Substitutions in a minibinder against a Lymphocystivirus phosphatase domain

The target is the catalytic domain of a CTD-like phosphatase from Lymphocystivirus.

Target sequence: MLNIFLDLDETLVRSFRKSKLGIDYIQPGIYKKGTIPPHAKNKKHLAVIISQYVWSITDDYVVCHRPYSDVFLNAVNSRYNVGVWTAASAGYAVQIIKNLEFKKLGLFLYEKHCPKDLKKLKNLGYSMNNTYIIDDLEEVEELQPNNCLRIKPFKASSDQTEDYELLKILVKLINLEHQSKNNLTNSEAA

Starting binder sequence: MKKKIEFTFSFPLLNDDGDEEEVRRVASFFERALSSRYRRRYGDDVTVKSVEITGGSVSITFRR

Predicted structure:
């Protein structure tokens, strides 16, 4: 069974401060594509771009969900041991985890556990033979070139509404799972 | 007709610096977030039964 660590920002979500939009209050919830964040006083064109995605809120942010994040999360949670490793604060990360509706959660790592070096988890029973991190940052890939699935950063720009990058990662994970069952070495970093 | 049900959300939490107050704070973040989710799904009468922090794991049990 693979152990998978997920980054949050620019991997699964893109967050914009409510203050940037001049928004004081939005009713909590998960909003489907086409819903413009209400009561934006500033940057109304950004509010329209956000509406092209499924989005939710945290205390301070309007959070765009990456296309296919729900399909991706359901698939990996059913197949693998899925944790989170984020450079963000614990309080923010928990709200993202809640809004993405994780059905179960493995090891939760946040800002105090950085840098994101998978070798630090060796004493917790995580083997480099079956442990991977999905992250958009080059420095995370450099820490473990053979155990990082680097993903194109999700900016929630107007051209990413049909972004398939999470589905590409899922295919790579299925291939790695197959290689692990056949005892093949994972010689490719991407 | 509502049945009496319990829900447990558990996850390992690394406390390598021994900061027990931070562990409780993280557990509180999850308790608040999951209370909102479970009340939305199962009704406003969902309450927290327990928060257990043992053996490097946090376990939050809710009940209705």
């Amino acid at each position: 069974m693979l152990n998978i660590f997920l980054d949050l920002d620019e991997t699964l979500v893109r967050s914009f401060r409510k203050s940037k939009l001049g928004i004081d209050y939005i009713q909590p919830g998960i909003y489907k594509k086409g819903t413009i964040p209400p009561h934006a006083k500033n940057k109304k064109h950004l509010a329209v771009i956000i509406s092209q995605y499924v989005w939710s809120i945290t205390d301070d942010y309007v959070v765009c969900h990456r296309p296919y994040s729900d399909v991706f999360l359901n698939a990996v949670n059913s197949r693998y041991n899925v944790g989170v490793w984020t450079a963000a604060s614990a309080g923010y990360a928990v709200q993202i985890i809640k809004n993405l509706e994780f059905k179960k959660l493995g090891l939760f790592l946040y800002e105090k556990h950085c840098p994101k070096d998978l070798k630090k988890l060796k004493n917790l029973g995580y083997s480099m033979n079956n442990t991977y991190i999905i992250d958009d940052l080059e420095e995370v890939e450099e820490l473990q070139p053979n155990n990082c699935l680097r993903i194109k950063p999700f900016k929630a720009s107007s051209d990413q509404t049909e972004d398939y990058e999470l589905l590409k990662i899922l295919v790579k994970l299925i291939n790695l799972e197959h290689q692990s069952k056949n005892n093949l070495t994972n010689s490719e970093a991407a | 007709m509502k049945k009496k049900i319990e829900f447990t959300f558990s996850f390992p939490l690394l406390n390598d610096d021994g900061d027990e107050e931070e562990v409780r704070r993280v557990a509180s973040f999850f308790e608040r977030a999951l209370s909102s989710r479970y009340r939305r799904r199962y009704g406003d009468d969902v309450t927290v039964k327990s928060v257990e922090i043992t053996g490097g794991s946090v376990s939050i049990t809710f009940r209705r």

All structures and binding outcomes described here are computational predictions, and none has been measured.

1. With F9V in the binder's first strand, the complex is predicted to be more loosely bound than with the starting design. F9 rests against target L105, whereas the valine mutant cannot be placed reliably on the target. A short, branched side chain probably lacks the reach of the ring. F9 is kept.

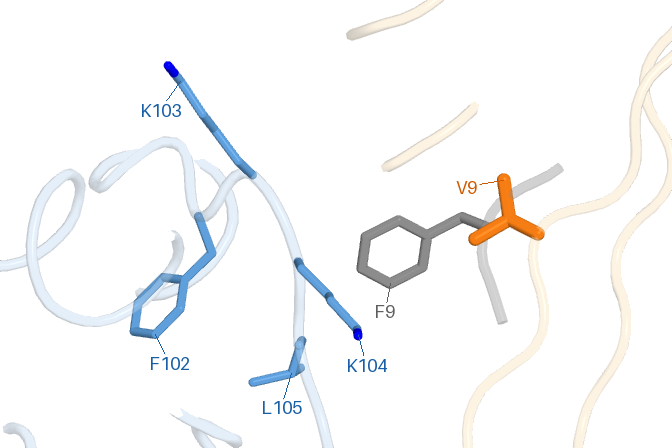
F9V beside target F102, K103, K104 and L105, with the old side chain in gray, the new one in orange and target residues in blue. Here and below, any dashes link polar atoms that lie close in one sampled model; a bond that most other predictions lack is treated as absent in the text.

2. After L13W, D17E and F30T, the binder is expected to hold the target far more loosely than the starting design does. Originally, loop residue L13 grazes the target, D17 forms a salt bridge with target K112, and F30, in the first helix, lies against target V94, L105 and F108. The mutant has no dependable bound structure and is dropped. Removing the ring from that hydrophobic patch is a plausible cause, but the substitutions cannot be separated.

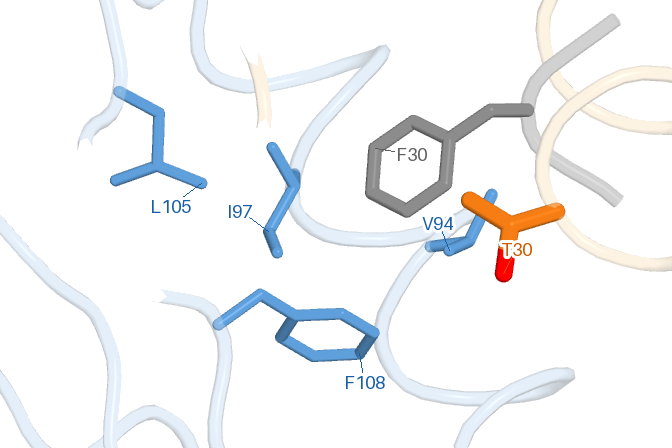
F30T with target V94, I97, L105 and F108.

3. F9I is predicted to bind far more weakly than the starting design. Where F9 touches target L105, the isoleucine mutant yields no trustworthy arrangement, and it is discarded. Taken with F9V, this suggests that hydrophobicity alone is insufficient here and that the flat ring matters.

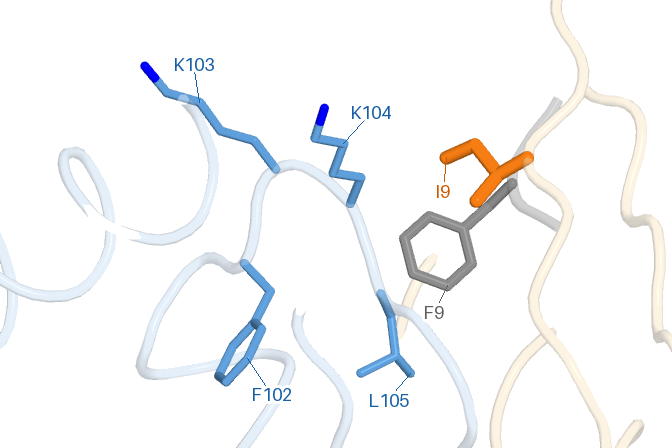
F9I laid onto the earlier design's pose, with target F102, K103, K104 and L105.

4. The L34Y mutant, set against the starting design, is a far stronger predicted binder. L34, in the first helix, makes no lasting contact, but Y34 lies against target K98 and hydrogen-bonds to the backbone of target F102. Tyrosine seems to suit the site because its ring can meet the lysine's hydrocarbon stem while its hydroxyl reaches the main chain. Binder R37 also gains target K98, binder F9 shifts from target L105 to K103 and K104, and binder E22 loses its salt bridge to target K112. This becomes the best design so far.

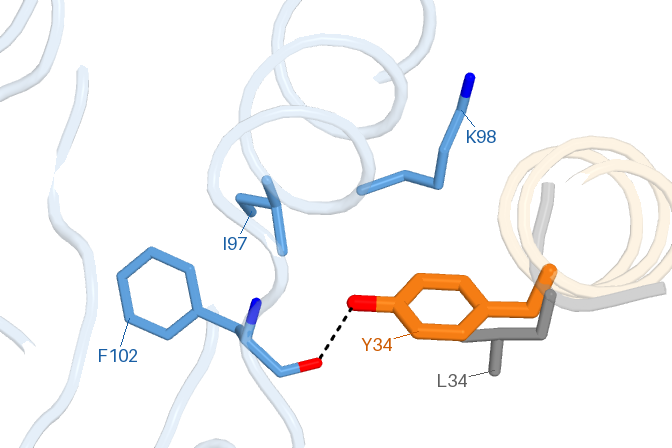
L34Y with target I97, K98 and F102.

5. For the loop substitutions L13F, L14S and D17Q, predicted binding holds steady against the best design so far. F13 makes no persistent contact, and S14 only brushes target L124, giving up L14's contacts with target L109 and H113. Q17 replaces the salt bridge to target K112 with packing against target L107, L109 and H113 and hydrogen bonds to F108 and H113. The gains may offset the losses, and the mutant is not adopted.

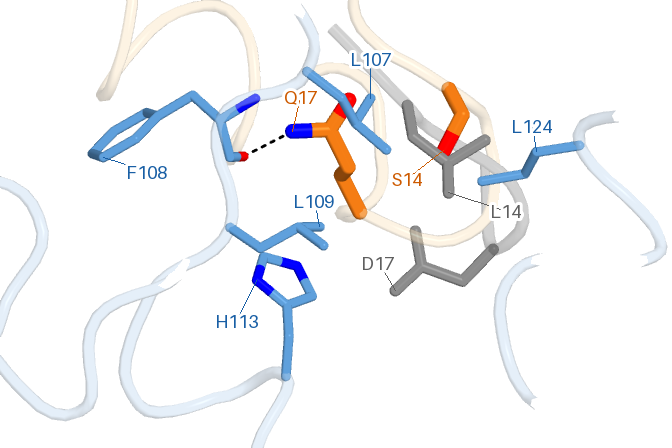
D17Q and L14S with target L107, F108, L109, H113 and L124, the old binder laid onto the new pose.

6. The predicted effect of E22Q, F30I and Y34F is much weaker binding. Beforehand, E22 hydrogen-bonds to target Y110, F30 covers target V94, I97, L105 and F108, and Y34 bonds to the target's F102 backbone. The mutant cannot be positioned with confidence and is set aside. Losing the tyrosine hydroxyl, the ring at position 30 or the glutamate's charge could each contribute.

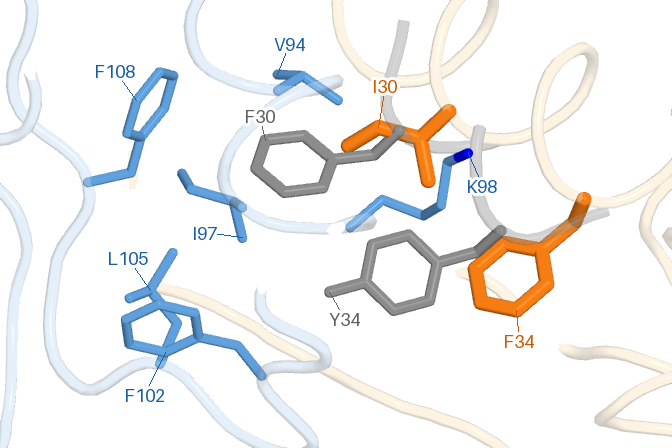
F30I and Y34F laid onto the earlier design's pose, with target V94, I97, K98, F102, L105 and F108.

7. With A33L, Y34A and R37M, the modelled complex seems far more loosely bound. All three original helix residues touch target K98, and Y34 and R37 also bond to the target's F102 backbone. Neither alanine nor methionine has a side chain that can donate such a bond, and leucine might crowd the site. No reliable structure emerges to distinguish these explanations, and none of the substitutions is kept.

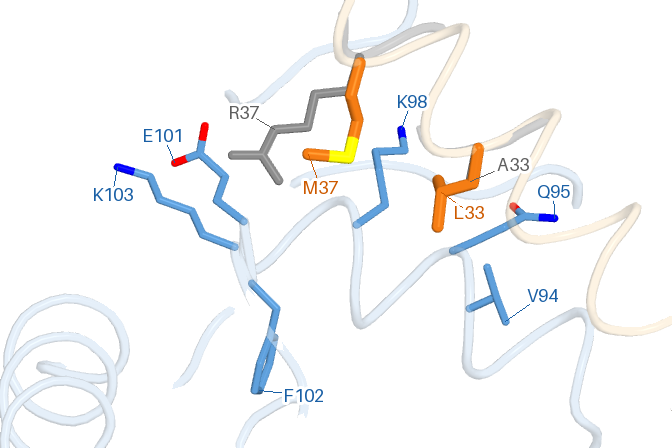
R37M and A33L laid onto the earlier design's pose, with target V94, Q95, K98, E101, F102 and K103.

8. After R37K, the binder is expected to hold on about as tightly as the best design so far. Lysine preserves the packing against target K98 but loses arginine's contact with target E101 and its bond to the F102 backbone. Those interactions therefore appear dispensable, at least with Y34 present. The design stays unchanged.

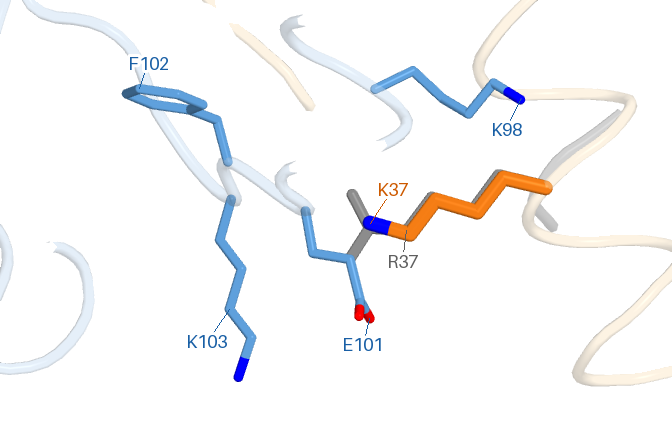
R37K with target K98, E101, F102 and K103.

9. N15D, F29L and R37K together give stronger predicted binding than the best design so far. In the loop, N15 skims target K112, while D15 has no steady partner. In the helix, L29 covers target A90, G91 and V94 as F29 does, and K37 stays against target K98. Binder F9 returns from target K103 and K104 to L105, and binder L14 loses its backbone bond to target H113. Since R37K alone is neutral, the gain probably involves one or both of the other substitutions, though the contacts do not explain it. All three are carried forward.

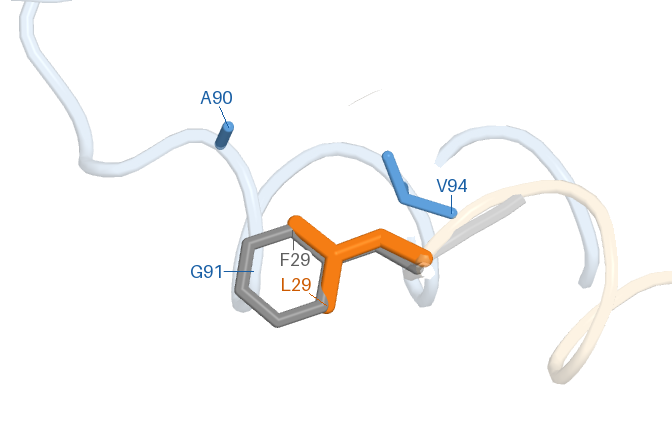
F29L with target A90, G91 and V94.

10. The R40N mutant, set against the best design so far, is a far weaker predicted binder. R40, in the first helix, sits near the like charge of target K98, whereas N40 only grazes target I30 and E101. Despite some new contacts elsewhere, binder P12 loses its backbone bond to target F108, and binder L29 and F30 lose target V94 and I97, respectively. This rearrangement may outweigh any relief of repulsion. R40 stays.

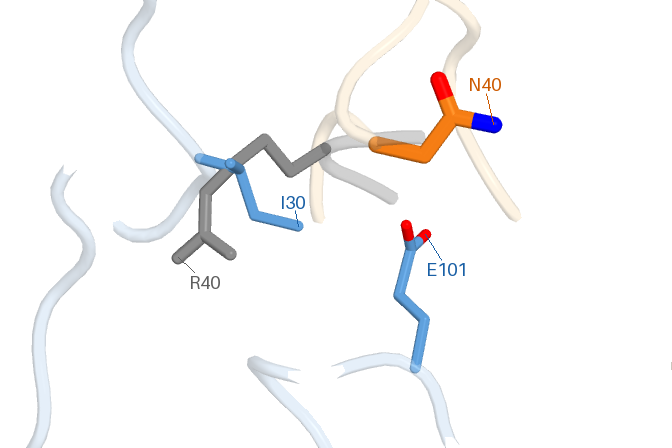
R40N with target I30 and E101, the old binder laid onto the new pose.

11. With F11M, computed binding deteriorates sharply. F11, in the first strand, lies against target L105, while methionine meets target Y110 instead. Binder E22 gains contact with target K112, but the backbone bond between binder P12 and target F108 disappears. The rigid ring may help keep the strand aligned with the target, and it is retained.

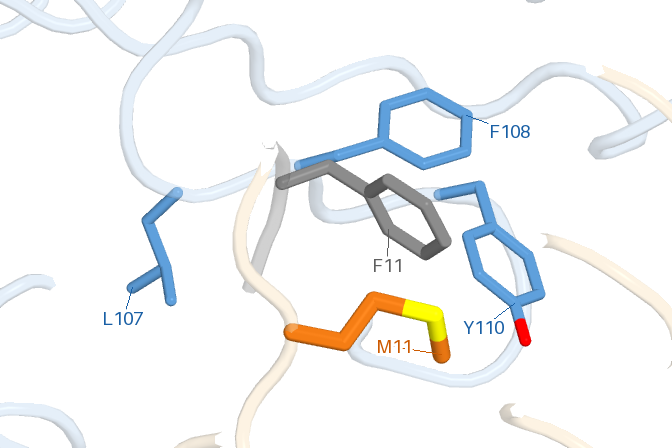
F11M with target L107, F108 and Y110, the old binder laid onto the new pose.

12. The expected effect of F30Y is that binding gets weaker. Tyrosine keeps phenylalanine's contacts with target V94, L105 and F108 but loses I97. A hydroxyl is probably costly to bury in this nonpolar patch, even though binder K37 gains a bond to the target's K98 backbone. F30 remains.

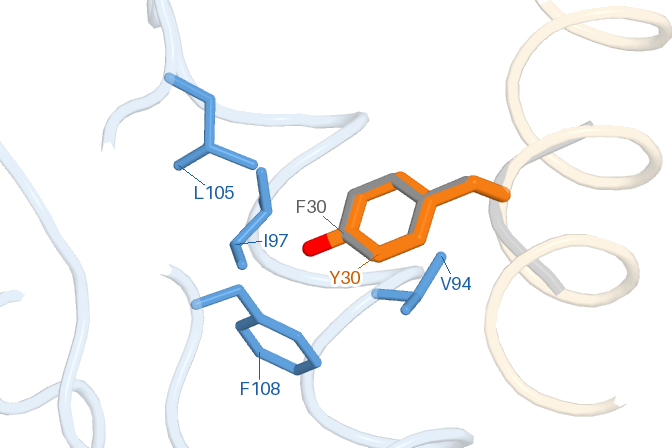
F30Y with target V94, I97, L105 and F108.

13. With F30I, R40K and R41L, the modelled complex seems more loosely bound. Binder I30 reaches only V94 of the target's hydrophobic patch, although binder F11 picks up target V94, I97 and F108. K40 bonds to the backbone of target P28, and L41 forfeits R41's salt bridge with target E101. Either the smaller side chain at position 30 or the lost charge pair could be responsible. The mutant is dropped.

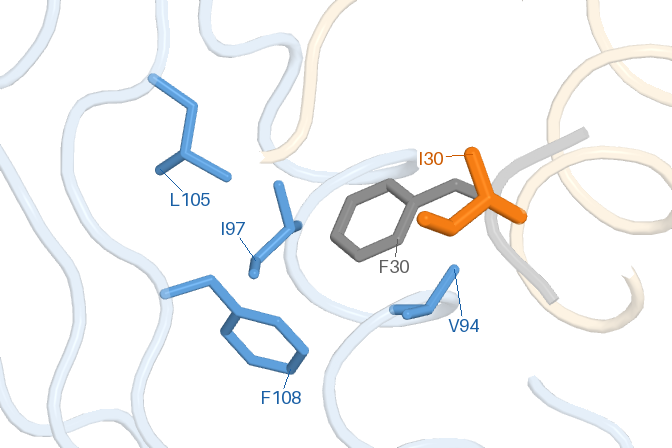
F30I with target V94, I97, L105 and F108.

14. After L13I, K37F and V48Y, the binder is predicted to grip more loosely than the best design so far. Position 13 remains marginal, F37 adds target E101 to the existing K98 contact, and position 48, in the second strand, makes no steady contact either way. Binder F9 and F30 both lose target L105, which may matter, although binder S10 gains a backbone bond to it. No single substitution can be blamed, and none is kept.

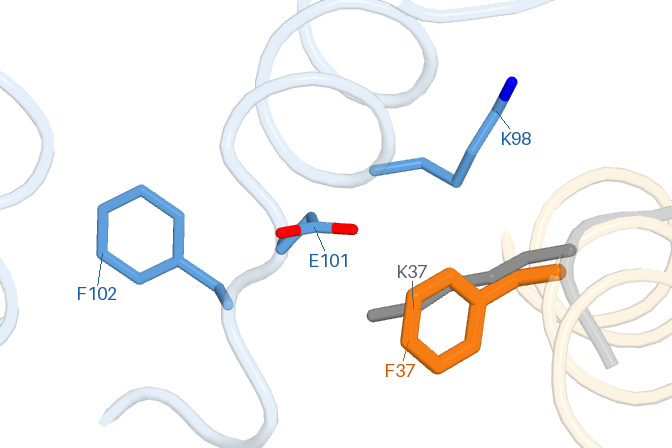
K37F with target K98, E101 and F102.

15. P12R is predicted to bind more strongly than the best design so far. Arginine keeps proline's contact with target L107 and its backbone bond to F108, loses target G106, and forms no salt bridge. Binder F9 now spans target F102 to L105, while binder F11 and F30 release L105. Removing proline's backbone constraint may let the first strand settle more favorably. The substitution is carried forward.

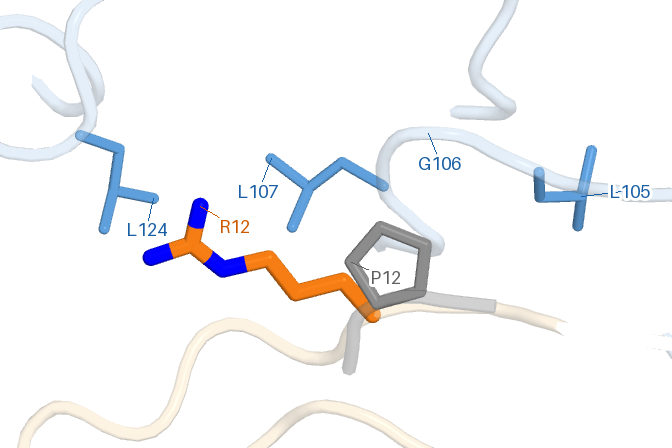
P12R with target L105, G106, L107 and L124.

The best design overall carries P12R, N15D, F29L, L34Y and R37K. It is predicted to bind far more strongly than the starting design, and its interface is modelled with confidence.

Final binder sequence: MKKKIEFTFSFRLLDDDGDEEEVRRVASLFERAYSSKYRRRYGDDVTVKSVEITGGSVSITFRR

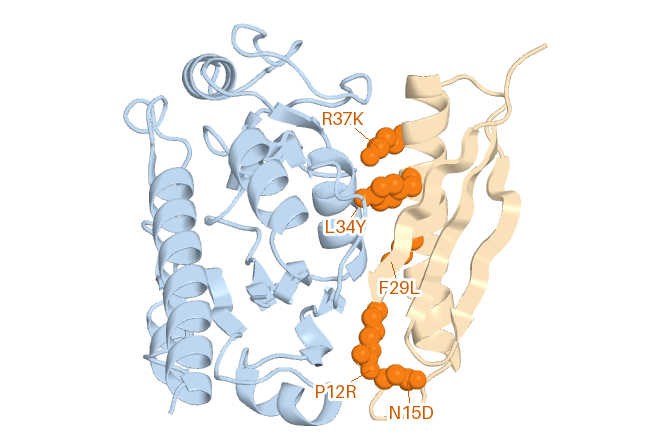
The final complex, with the target in pale blue, the binder in pale orange and side chains that differ from the start as orange spheres.

The predictions favor a binder that pairs a strand with the target's backbone and lays a helix across its hydrophobic patch. In the strand, binder S10 and R12 make main-chain bonds to target L105 and F108, and arginine is preferred to proline at position 12. Phenylalanine is favored at position 9, against target F102 to L105, and at position 11, where its role may be indirect. In the following loop, binder L14 covers target L109, H113 and L124.

In the helix, the predictions favor a nonpolar ring at position 30, against target V94, I97 and F108, with aliphatic side chains nearby at positions 26 and 29. Tyrosine at position 34 gives the clearest single gain, combining packing against target K98 with a bond to the F102 backbone. Position 37 accepts lysine or arginine, and position 40 prefers arginine to asparagine despite the neighboring positive charge. Binder E22 and R41 add polar contacts with target Y110 and E101, though neither is tested alone. The substitutions to avoid are valine or isoleucine at position 9, methionine at 11, tyrosine at 30 and asparagine at 40. On the less direct evidence of combined substitutions, shrinking F30 or replacing Y34 is also disfavored.